Mutations in a nanobody modelled against an FHA domain-containing protein

The target was a bacterial FHA domain-containing protein, with the sequence: MRGRLIVQATQAVLPLPVGRSEVFIGREDPVSNVFPDIDLTDHGGDEGGVSRRHARIFVQGGQLYLEDLNSTNFTYVNQQKLTPGQPHPLSNGDEIRFGRVKLTFSM

The starting nanobody, numbered sequentially along its chain, was: QVQLVESGGGLVQPGGRLRLSCAASGFSGPLRHVQWYRQSPGTERELVAAINNRTNYTDYGDSVKGRFTISRDNAKTTVYLEMNSLKPEDTATYYCSASVRGKLYWGRGTQVTVSS

A model of the two together, with the target as the first chain:
């Protein structure tokens, strides 16, 4: 996959991996040995209510999808709450929110 | 107190190369998310490159892709920007920024000038 997530509050850039078909998004928890591929811990993840395993981005049929993994504080795309377990297509410029952490998807 | 310091800028001819460095002081651990931005007078700041030092995921601005490479040392305390095939359009002040303990820091910048 390619593209990046940009943290709206700070403009920090979180790259997506080239050549990977799936990444997990969340907050790290070293005690439980949880280390997400896209780690929001340093970007307001604790204060924003981000789950340890909050969401995933994956490729299917050449399209990127975002799926909420039954998070506590939900996933939103362009202010619409995602149904847990139901993939939602991602497009360039989409606003994504994990709990209270806001990001922009860009390719 | 955390401080980022860029180095390696200078004057170079078109087609030349430079290597920029970004390092932190006031922080002894590895850097996590590091990005390079650049800005010319009268323009908006432009993303050049970004790296996630834990996963080694990288990203590049369209104007530098294939010419610039972001990397880091083994300890992940220094991040580099290798700039090849430099053009006059690459003339700018180059800034690094990095996330440390939940906050994004910026360096003072280093000047790169590409001119014949």
């Amino acid at each position: 996959m390619r593209g990046r997530l940009i943290v709206q509050a700070t403009q920090a850039v979180l790259p997506l991996p080239v050549g990977r078909s799936e990444v997990f998004i969340g907050r790290e928890d070293p005690v439980s040995n949880v280390f997400p591929d896209i780690d929001l811990t340093d970007h307001g993840g604790d204060e924003g209510g981000v789950s340890r395993r909050h969401a995933r981005i994956f490729v299917q049929g050449g399209q990127l999808y975002l799926e909420d993994l039954n998070s506590t504080n939900f996933t939103y795309v362009n202010q619409q709450k995602l149904t847990p377990g139901q993939p939602h297509p991602l497009s360039n410029g989409d606003e994504i929110r994990f709990g209270r952490v806001k990001l922009t998807f860009s390719m | 107190q955390v401080q980022l310091v860029e180095s390696g800028g200078g004057l170079v001819q078109p087609g030349g190369r430079l290597r920029l460095s970004c390092a932190a002081s006031g922080f002894s651990g590895p850097l996590r998310h590091v990005q390079w931005y650049r800005q010319s007078p009268g323009t908006e700041r432009e993303l050049v490159a970004a790296i996630n030092n834990r996963t080694n995921y990288t990203d590049y601005g369209d104007s530098v892709k294939g010419r610039f490479t972001i990397s880091r040392d083994n300890a992940k305390t220094t991040v580099y920007l290798e700039m090849n095939s430099l053009k006059p359009e690459d003339t700018a002040t180059y800034y690094c920024s990095a996330s440390v303990r939940g906050k994004l820091y910026w360096g003072r910048g280093t000047q790169v000038t590409v001119s014949s």

All structures and binding effects described here were predicted by a model, and experiments might show something different.

The first candidate changed binder Thr58 to Ser and Gly102 to Ala, and it came out behind the starting design in the prediction. In CDR2, residue 58 only grazed target Pro15 in either form. In CDR3, Ala102 gained a main-chain hydrogen bond with target Asp42, but binder Tyr57 and Asp59 lost their packing against target Pro15 and Arg4, respectively. Those losses may have outweighed the new bond. The starting design remained the reference, the best design so far and the basis for the next candidate.

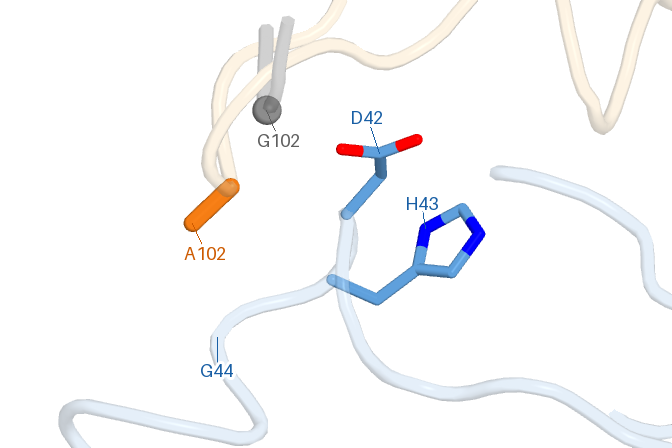
Gly102 to Ala is shown with the old residue in gray, the new one in orange, and target Asp42, His43 and Gly44 in blue. Here and below, any dashes link polar atoms that lie close in one sampled model; some don't hold up in repeat predictions, and the text doesn't count them.

With Gln35 to Val and Thr58 to Met, predicted binding was much weaker. The nanobody could no longer be placed reliably on the target. Gln35, in CDR1, had formed a hydrogen bond to the backbone of target Val13, which the short, nonpolar side chain of valine cannot do. That was a plausible cause, although the methionine may have contributed.

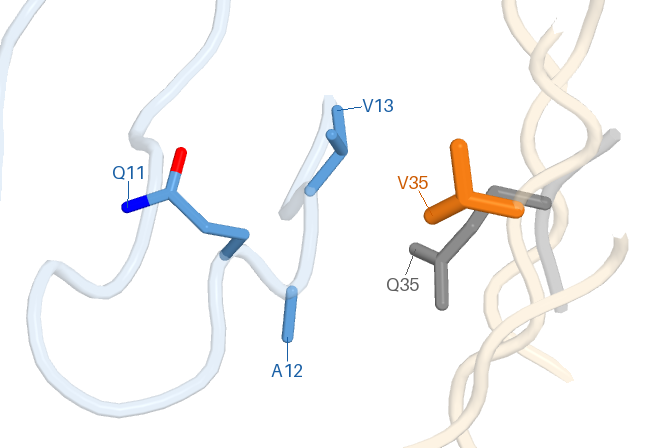
Gln35 to Val is shown beside target Gln11, Ala12 and Val13.

His33 to Leu, together with Ile51 to Thr, had a strongly negative predicted effect. Again no dependable arrangement of the complex emerged. His33 of CDR1 had rested against target Leu14 and His43 and hydrogen-bonded to the latter, whereas Ile51 of CDR2 had only brushed target Pro15. Losing the polar ring seemed the likelier cause, but the two mutations were not separated.

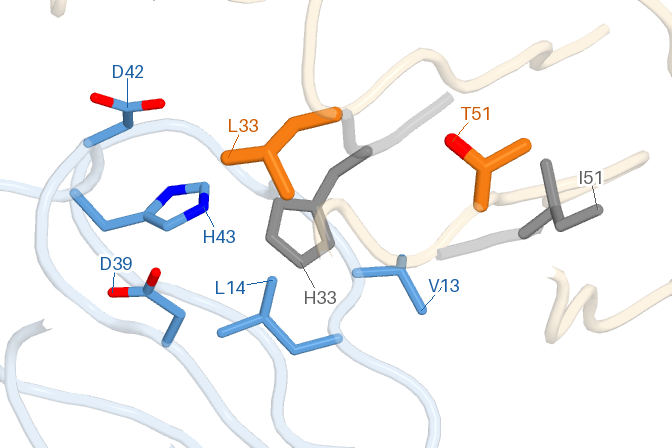
His33 to Leu and Ile51 to Thr appear with target Val13, Leu14, Asp39, Asp42 and His43.

The next candidate combined Tyr57 to Ala with Gly102 to Leu, and the modelled interface improved. Ala57, in CDR2, gave up a hydrogen bond to target Arg20 but still lay against Pro15 and Pro17. Where glycine had hardly met the target, Leu102 formed a main-chain hydrogen bond with Asp42 and packed against His43 and Gly44. Binder Arg32 also settled against target Asp39, Thr41 and Asp42. Fuller coverage of this target loop probably helped, though neither mutation could be credited alone. Both were carried into the new reference.

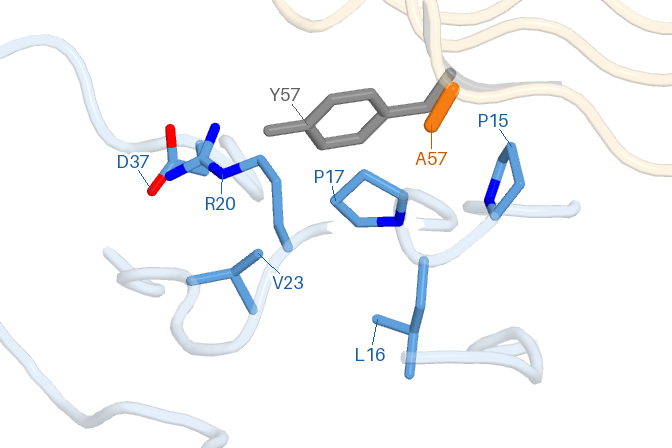
Tyr57 to Ala is shown among target Pro15, Pro17, Arg20 and their neighbours.

Asn52 to Leu, made alone, gave a candidate predicted to bind more tightly. This CDR2 residue exchanged a hydrogen bond to the backbone of target Asp37 for packing against Leu14, while keeping Pro15. Binder His33 lost its bond to target His43, but gained one to the Val13 backbone and a contact with Ala12. A hydrophobic side chain apparently suited the nonpolar Leu14 and Pro15 surface better than an amide did. This candidate became the reference.

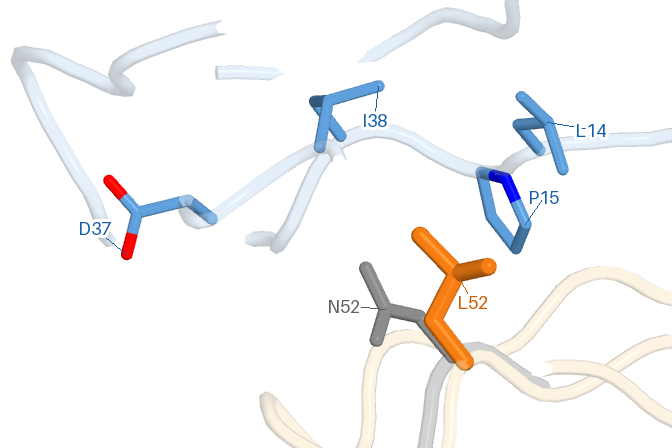
Asn52 to Leu is shown with target Leu14, Pro15, Asp37 and Ile38.

Ala57 to Phe and Leu104 to Asn left predicted binding about the same. The nanobody shifted, with Phe57 reaching target Pro17, Arg20, Val23 and Asp37. In CDR3, Asn104 replaced packing against target Thr10 with a hydrogen bond to its backbone. Binder Arg32, however, lost its salt bridge to target Asp39. Gains and losses seemed to cancel, and neither mutation was kept.

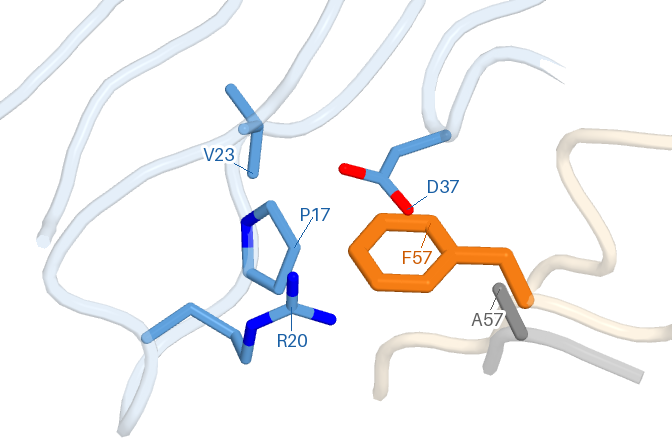
Ala57 to Phe is shown near target Pro17, Arg20, Val23 and Asp37, with the old binder superimposed on the new pose.

A candidate carrying Thr55 to His and Val100 to His came out far behind in the prediction. His55, in CDR2, kept the contact with target Asp37 and added a hydrogen bond, while residue 100 of CDR3 remained at the fringe of target Asp42. Elsewhere, binder Arg101 lost a main-chain hydrogen bond with Asp42, and binder Asp59 left target Val13. A disturbed CDR3 backbone may have cost more than the added bond supplied.

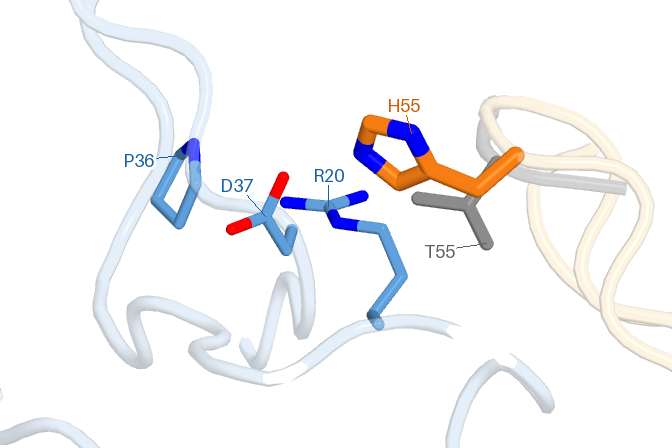
Thr55 to His appears beside target Arg20, Pro36 and Asp37.

After Leu52 to Tyr, the modelled interface deteriorated sharply. The tyrosine kept target Leu14, reached Ile38 and hydrogen-bonded to the Asp39 backbone, but gave up Pro15. Although binder Arg54 gained a salt bridge to target Asp39, binder His33, Asp59 and Arg101 lost contacts with target Ala12, Val13 and Asp42, respectively. The larger ring seemed to be accommodated at the expense of the surrounding fit.

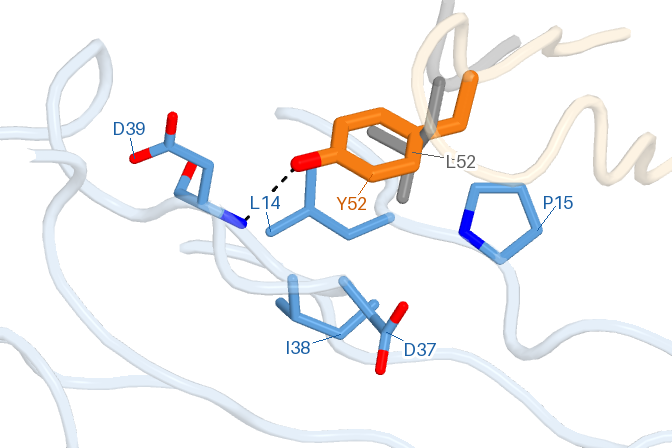
Leu52 to Tyr is shown with target Leu14, Pro15, Asp37, Ile38 and Asp39.

When Leu52 to Tyr was paired with Leu104 to His, predicted binding was much weaker than for the reference. This time Tyr52 retained target Pro15, and His104 touched target Ala12 as well as Thr10. Yet binder His33 lost both its packing against Ala12 and its bond to the target Val13 backbone. Both tyrosine candidates thus loosened the hold of His33 on the target strand, a possible common cause.

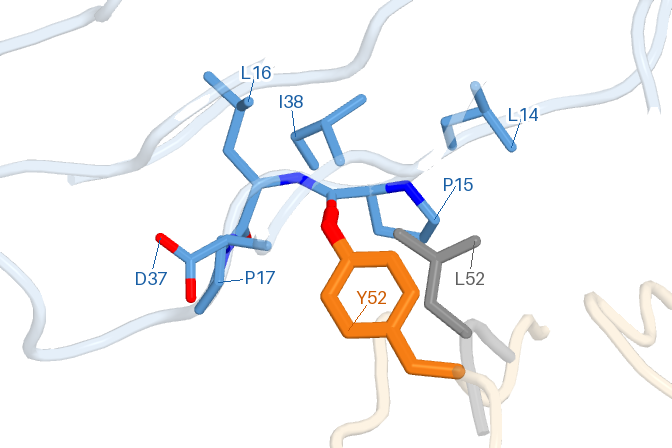
Leu52 to Tyr appears against target Leu14 through Pro17, Asp37 and Ile38.

The predicted effect of Leu102 to Phe was strongly negative. Phenylalanine lay against target Thr41, abandoning the leucine's contacts with His43 and Gly44 and its main-chain bond with Asp42. The adjacent binder Arg101 also lost its hydrogen bonds to Asp42. The rigid ring probably could not occupy the leucine's place while the two backbones stayed paired.

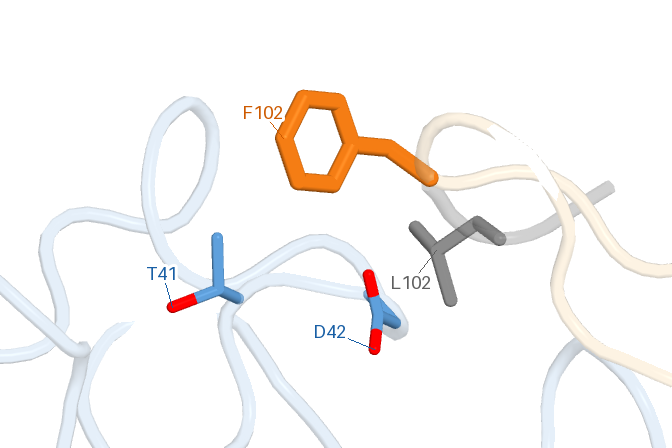
Leu102 to Phe is shown at target Thr41 and Asp42, with the old binder superimposed on the new pose.

With Leu52 to Phe and Ser99 to Arg, the nanobody was predicted to bind far more weakly. Its position on the target became uncertain, so no new contacts could be assigned. Ser99 of CDR3 had sat just within reach of target Thr10, Ala12, Asp42 and His43, where a long, charged arginine may have lacked room. The ring at position 52 was equally suspect, given the tyrosine results.

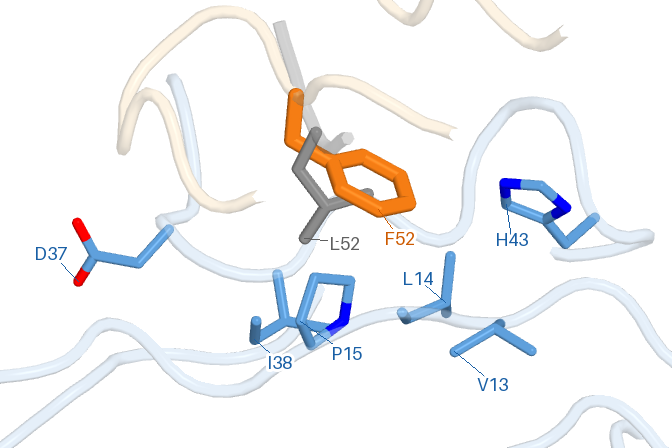
Leu52 to Phe is shown among target Val13, Leu14, Pro15, Asp37, Ile38 and His43.

Thr55 to Glu came out roughly level in the prediction. Glutamate preserved the packing against target Asp37 but brought like charges close together. Binder Arg54 meanwhile gained a salt bridge with target Asp39 and a hydrogen bond to the Pro36 backbone, which may have offset the repulsion. The reference was unchanged.

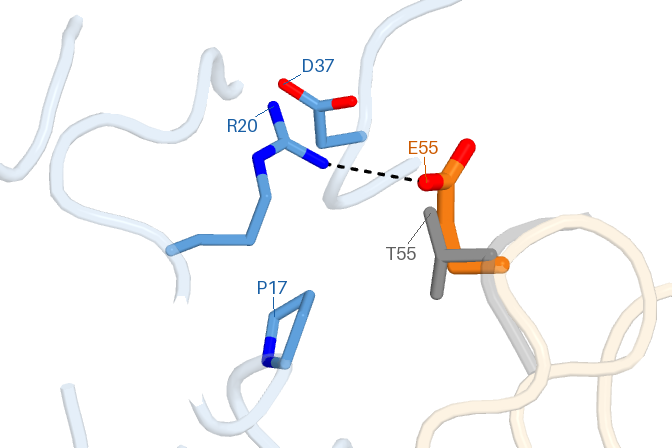
Thr55 to Glu appears with target Pro17, Arg20 and Asp37.

For Asn56 to Gly with Ser99 to Thr, the predicted effect was positive. Threonine, a methyl group larger than serine, packed against target Thr10 and His43, although binder Leu104 lost its own contact with Thr10. Residue 56 of CDR2 had no persistent target contact before or after. Filling a small gap at position 99 was the more visible explanation, but glycine could also have eased the CDR2 conformation. Both mutations entered the reference.

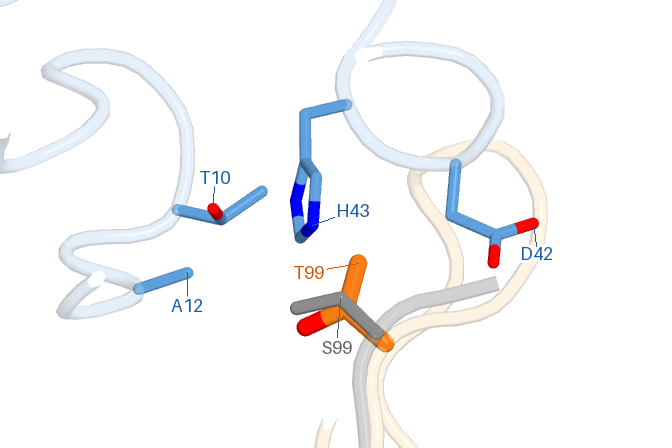
Ser99 to Thr is shown with target Thr10, Ala12, Asp42 and His43.

His33 to Val made predicted binding much weaker. Valine still touched target Leu14, but lost Ala12 and could not supply the side-chain hydrogen bond to the Val13 backbone. Binder Leu52 also came away from target Leu14 and Pro15, and new polar contacts from binder Arg54 did not compensate. The histidine therefore appeared to hold the strand and to help seat the neighbouring hydrophobic contact.

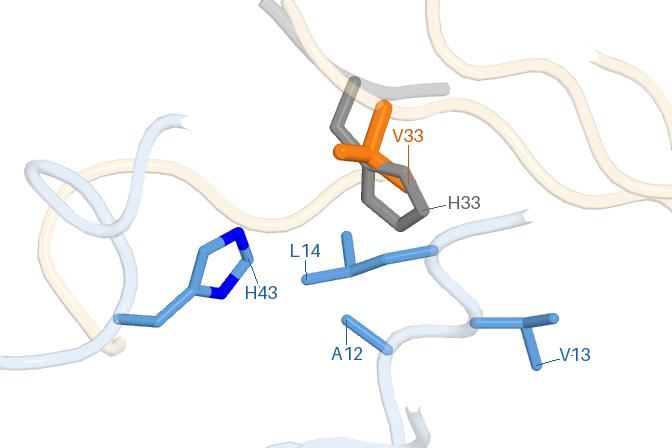
His33 to Val appears beside target Ala12, Val13, Leu14 and His43.

The candidate with Leu102 to Tyr fell far behind in the prediction. Tyrosine leaned on target Asp42 without the former main-chain bond or the packing against His43 and Gly44, and binder Arg101 lost its backbone pairing with Asp42 too. The resemblance to phenylalanine suggested that aromatic bulk was the difficulty, with or without a hydroxyl group.

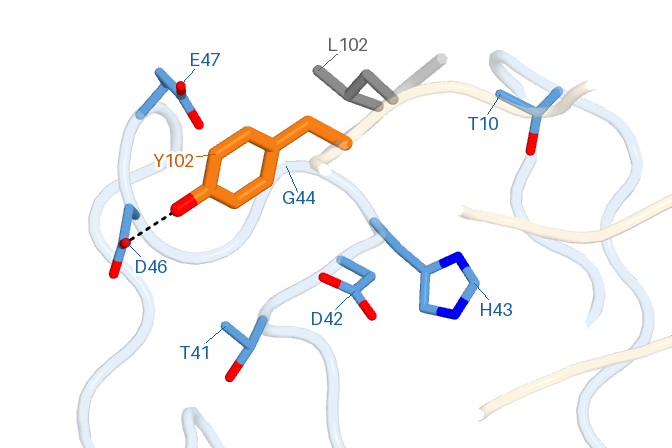
Leu102 to Tyr is shown with target Thr10, Thr41 through Gly44, Asp46 and Glu47.

With Ala50 to Phe, the modelled interface deteriorated greatly. The small CDR2 alanine had fitted against target Val13, whereas phenylalanine met Pro15 and Pro17 in a shifted complex. Binder His33 lost its contacts with target Ala12 and Val13, and framework Leu47 also parted from Val13. New salt bridges formed elsewhere, but the ring seemed too large for this closely fitting part of the interface.

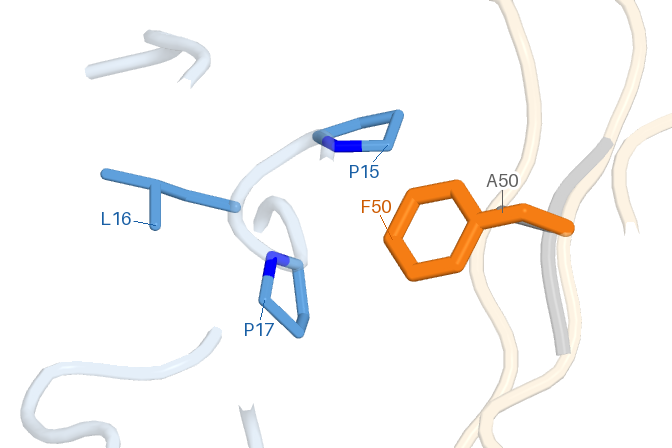
Ala50 to Phe is shown near target Pro15, Leu16 and Pro17, with the old binder superimposed on the new pose.

Arg32 to Lys combined with His33 to Val was predicted to bind more weakly. In CDR1, lysine maintained the salt bridges to target Glu28, Asp39 and Asp42, though not the arginine's packing against Thr41 and Asp42. Val33 again retained only target Leu14, and binder Leu52 again lost its hydrophobic partners. The contacts did not explain why the setback was smaller than with His33 to Val alone.

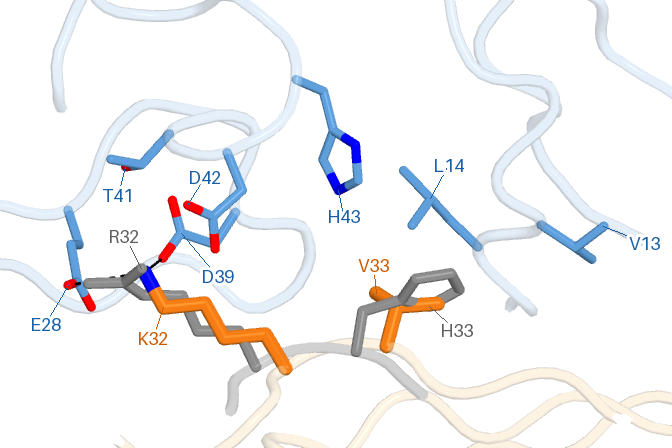
Arg32 to Lys and His33 to Val appear with target residues including Val13, Leu14, Glu28, Asp39 and Asp42.

Arg32 to Lys with Asn53 to Leu had an essentially neutral predicted effect. Lysine once more paired with target Glu28, Asp39 and Asp42, while residue 53 of CDR2 made no lasting contact in either form. Positive charge thus seemed to matter more at position 32 than the particular shape of arginine. The reference was retained.

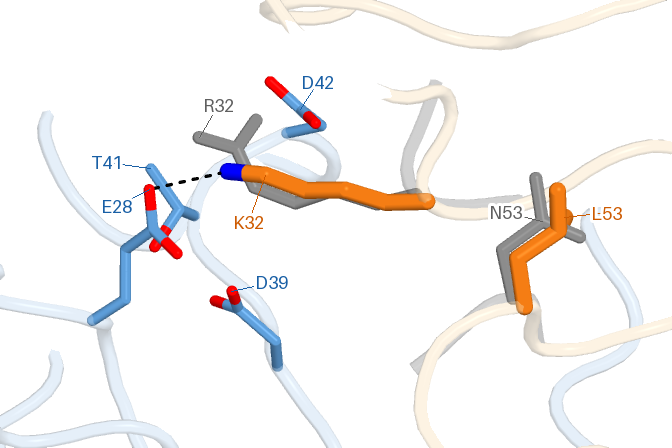
Arg32 to Lys and Asn53 to Leu are shown with target Glu28, Asp39, Thr41 and Asp42.

For Arg32 to Val with Leu52 to Tyr, predicted binding was far weaker. The model found no convincing placement for the nanobody. Valine removed the charge that had engaged the target's acidic cluster, but Tyr52 had already been very unfavorable alone, so the cost of losing that charge could not be isolated.

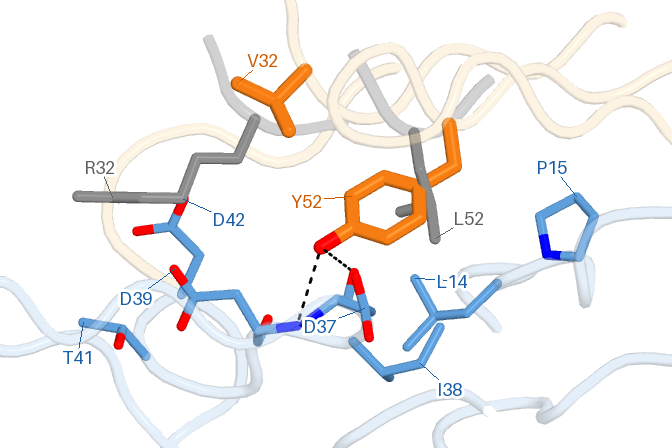
Leu52 to Tyr and Arg32 to Val appear with target residues including Leu14, Pro15, Ile38, Asp39 and Asp42.

The best design overall carried Asn52 to Leu, Asn56 to Gly, Tyr57 to Ala, Ser99 to Thr and Gly102 to Leu. It came out far ahead of the starting nanobody in the prediction, with a confidently modelled interface. Its sequence was: QVQLVESGGGLVQPGGRLRLSCAASGFSGPLRHVQWYRQSPGTERELVAAILNRTGATDYGDSVKGRFTISRDNAKTTVYLEMNSLKPEDTATYYCSATVRLKLYWGRGTQVTVSS

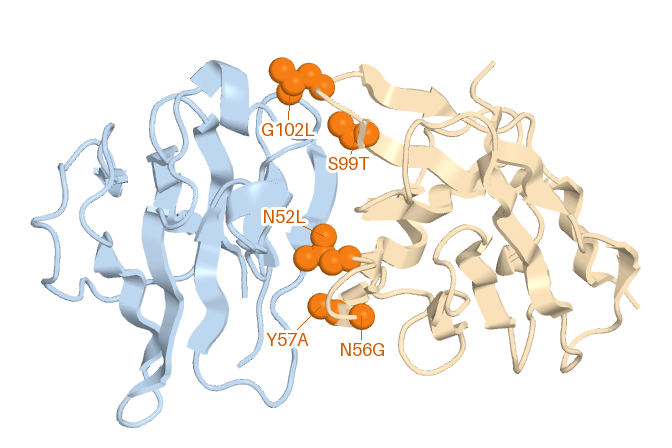
The whole final complex is shown with the target in pale blue, the binder in pale orange and the side chains that differ from the start as orange spheres.

Taken together, the predictions favored a binder that engaged both the target strand from Ala12 to Pro15 and the acidic loop around Asp42. Along the strand, they favored His33 and Gln35 as hydrogen-bonding partners for the target Val13 backbone, Leu47 and a small Ala50 against that valine, and an aliphatic Leu52 over target Leu14 and Pro15. Binder Asp59 added a salt bridge to target Arg4, and alanine sufficed at position 57.

On the acidic side, the favored designs kept a positive residue at binder position 32, facing target Glu28, Asp39 and Asp42. They placed a compact Thr99 against target Thr10 and His43, and Leu102 against His43 and Gly44. The backbones of binder Arg101 and Leu102 paired with target Asp42, while the Arg101 side chain reached target Asp46 and Glu47. The predictions disfavored aromatic rings at binder positions 50, 52 and 102 and an aliphatic replacement for His33, and less certainly one for Gln35. Extra contacts generally brought no predicted benefit when they came at the cost of hydrogen bonds to the target's backbone at Val13 or Asp42.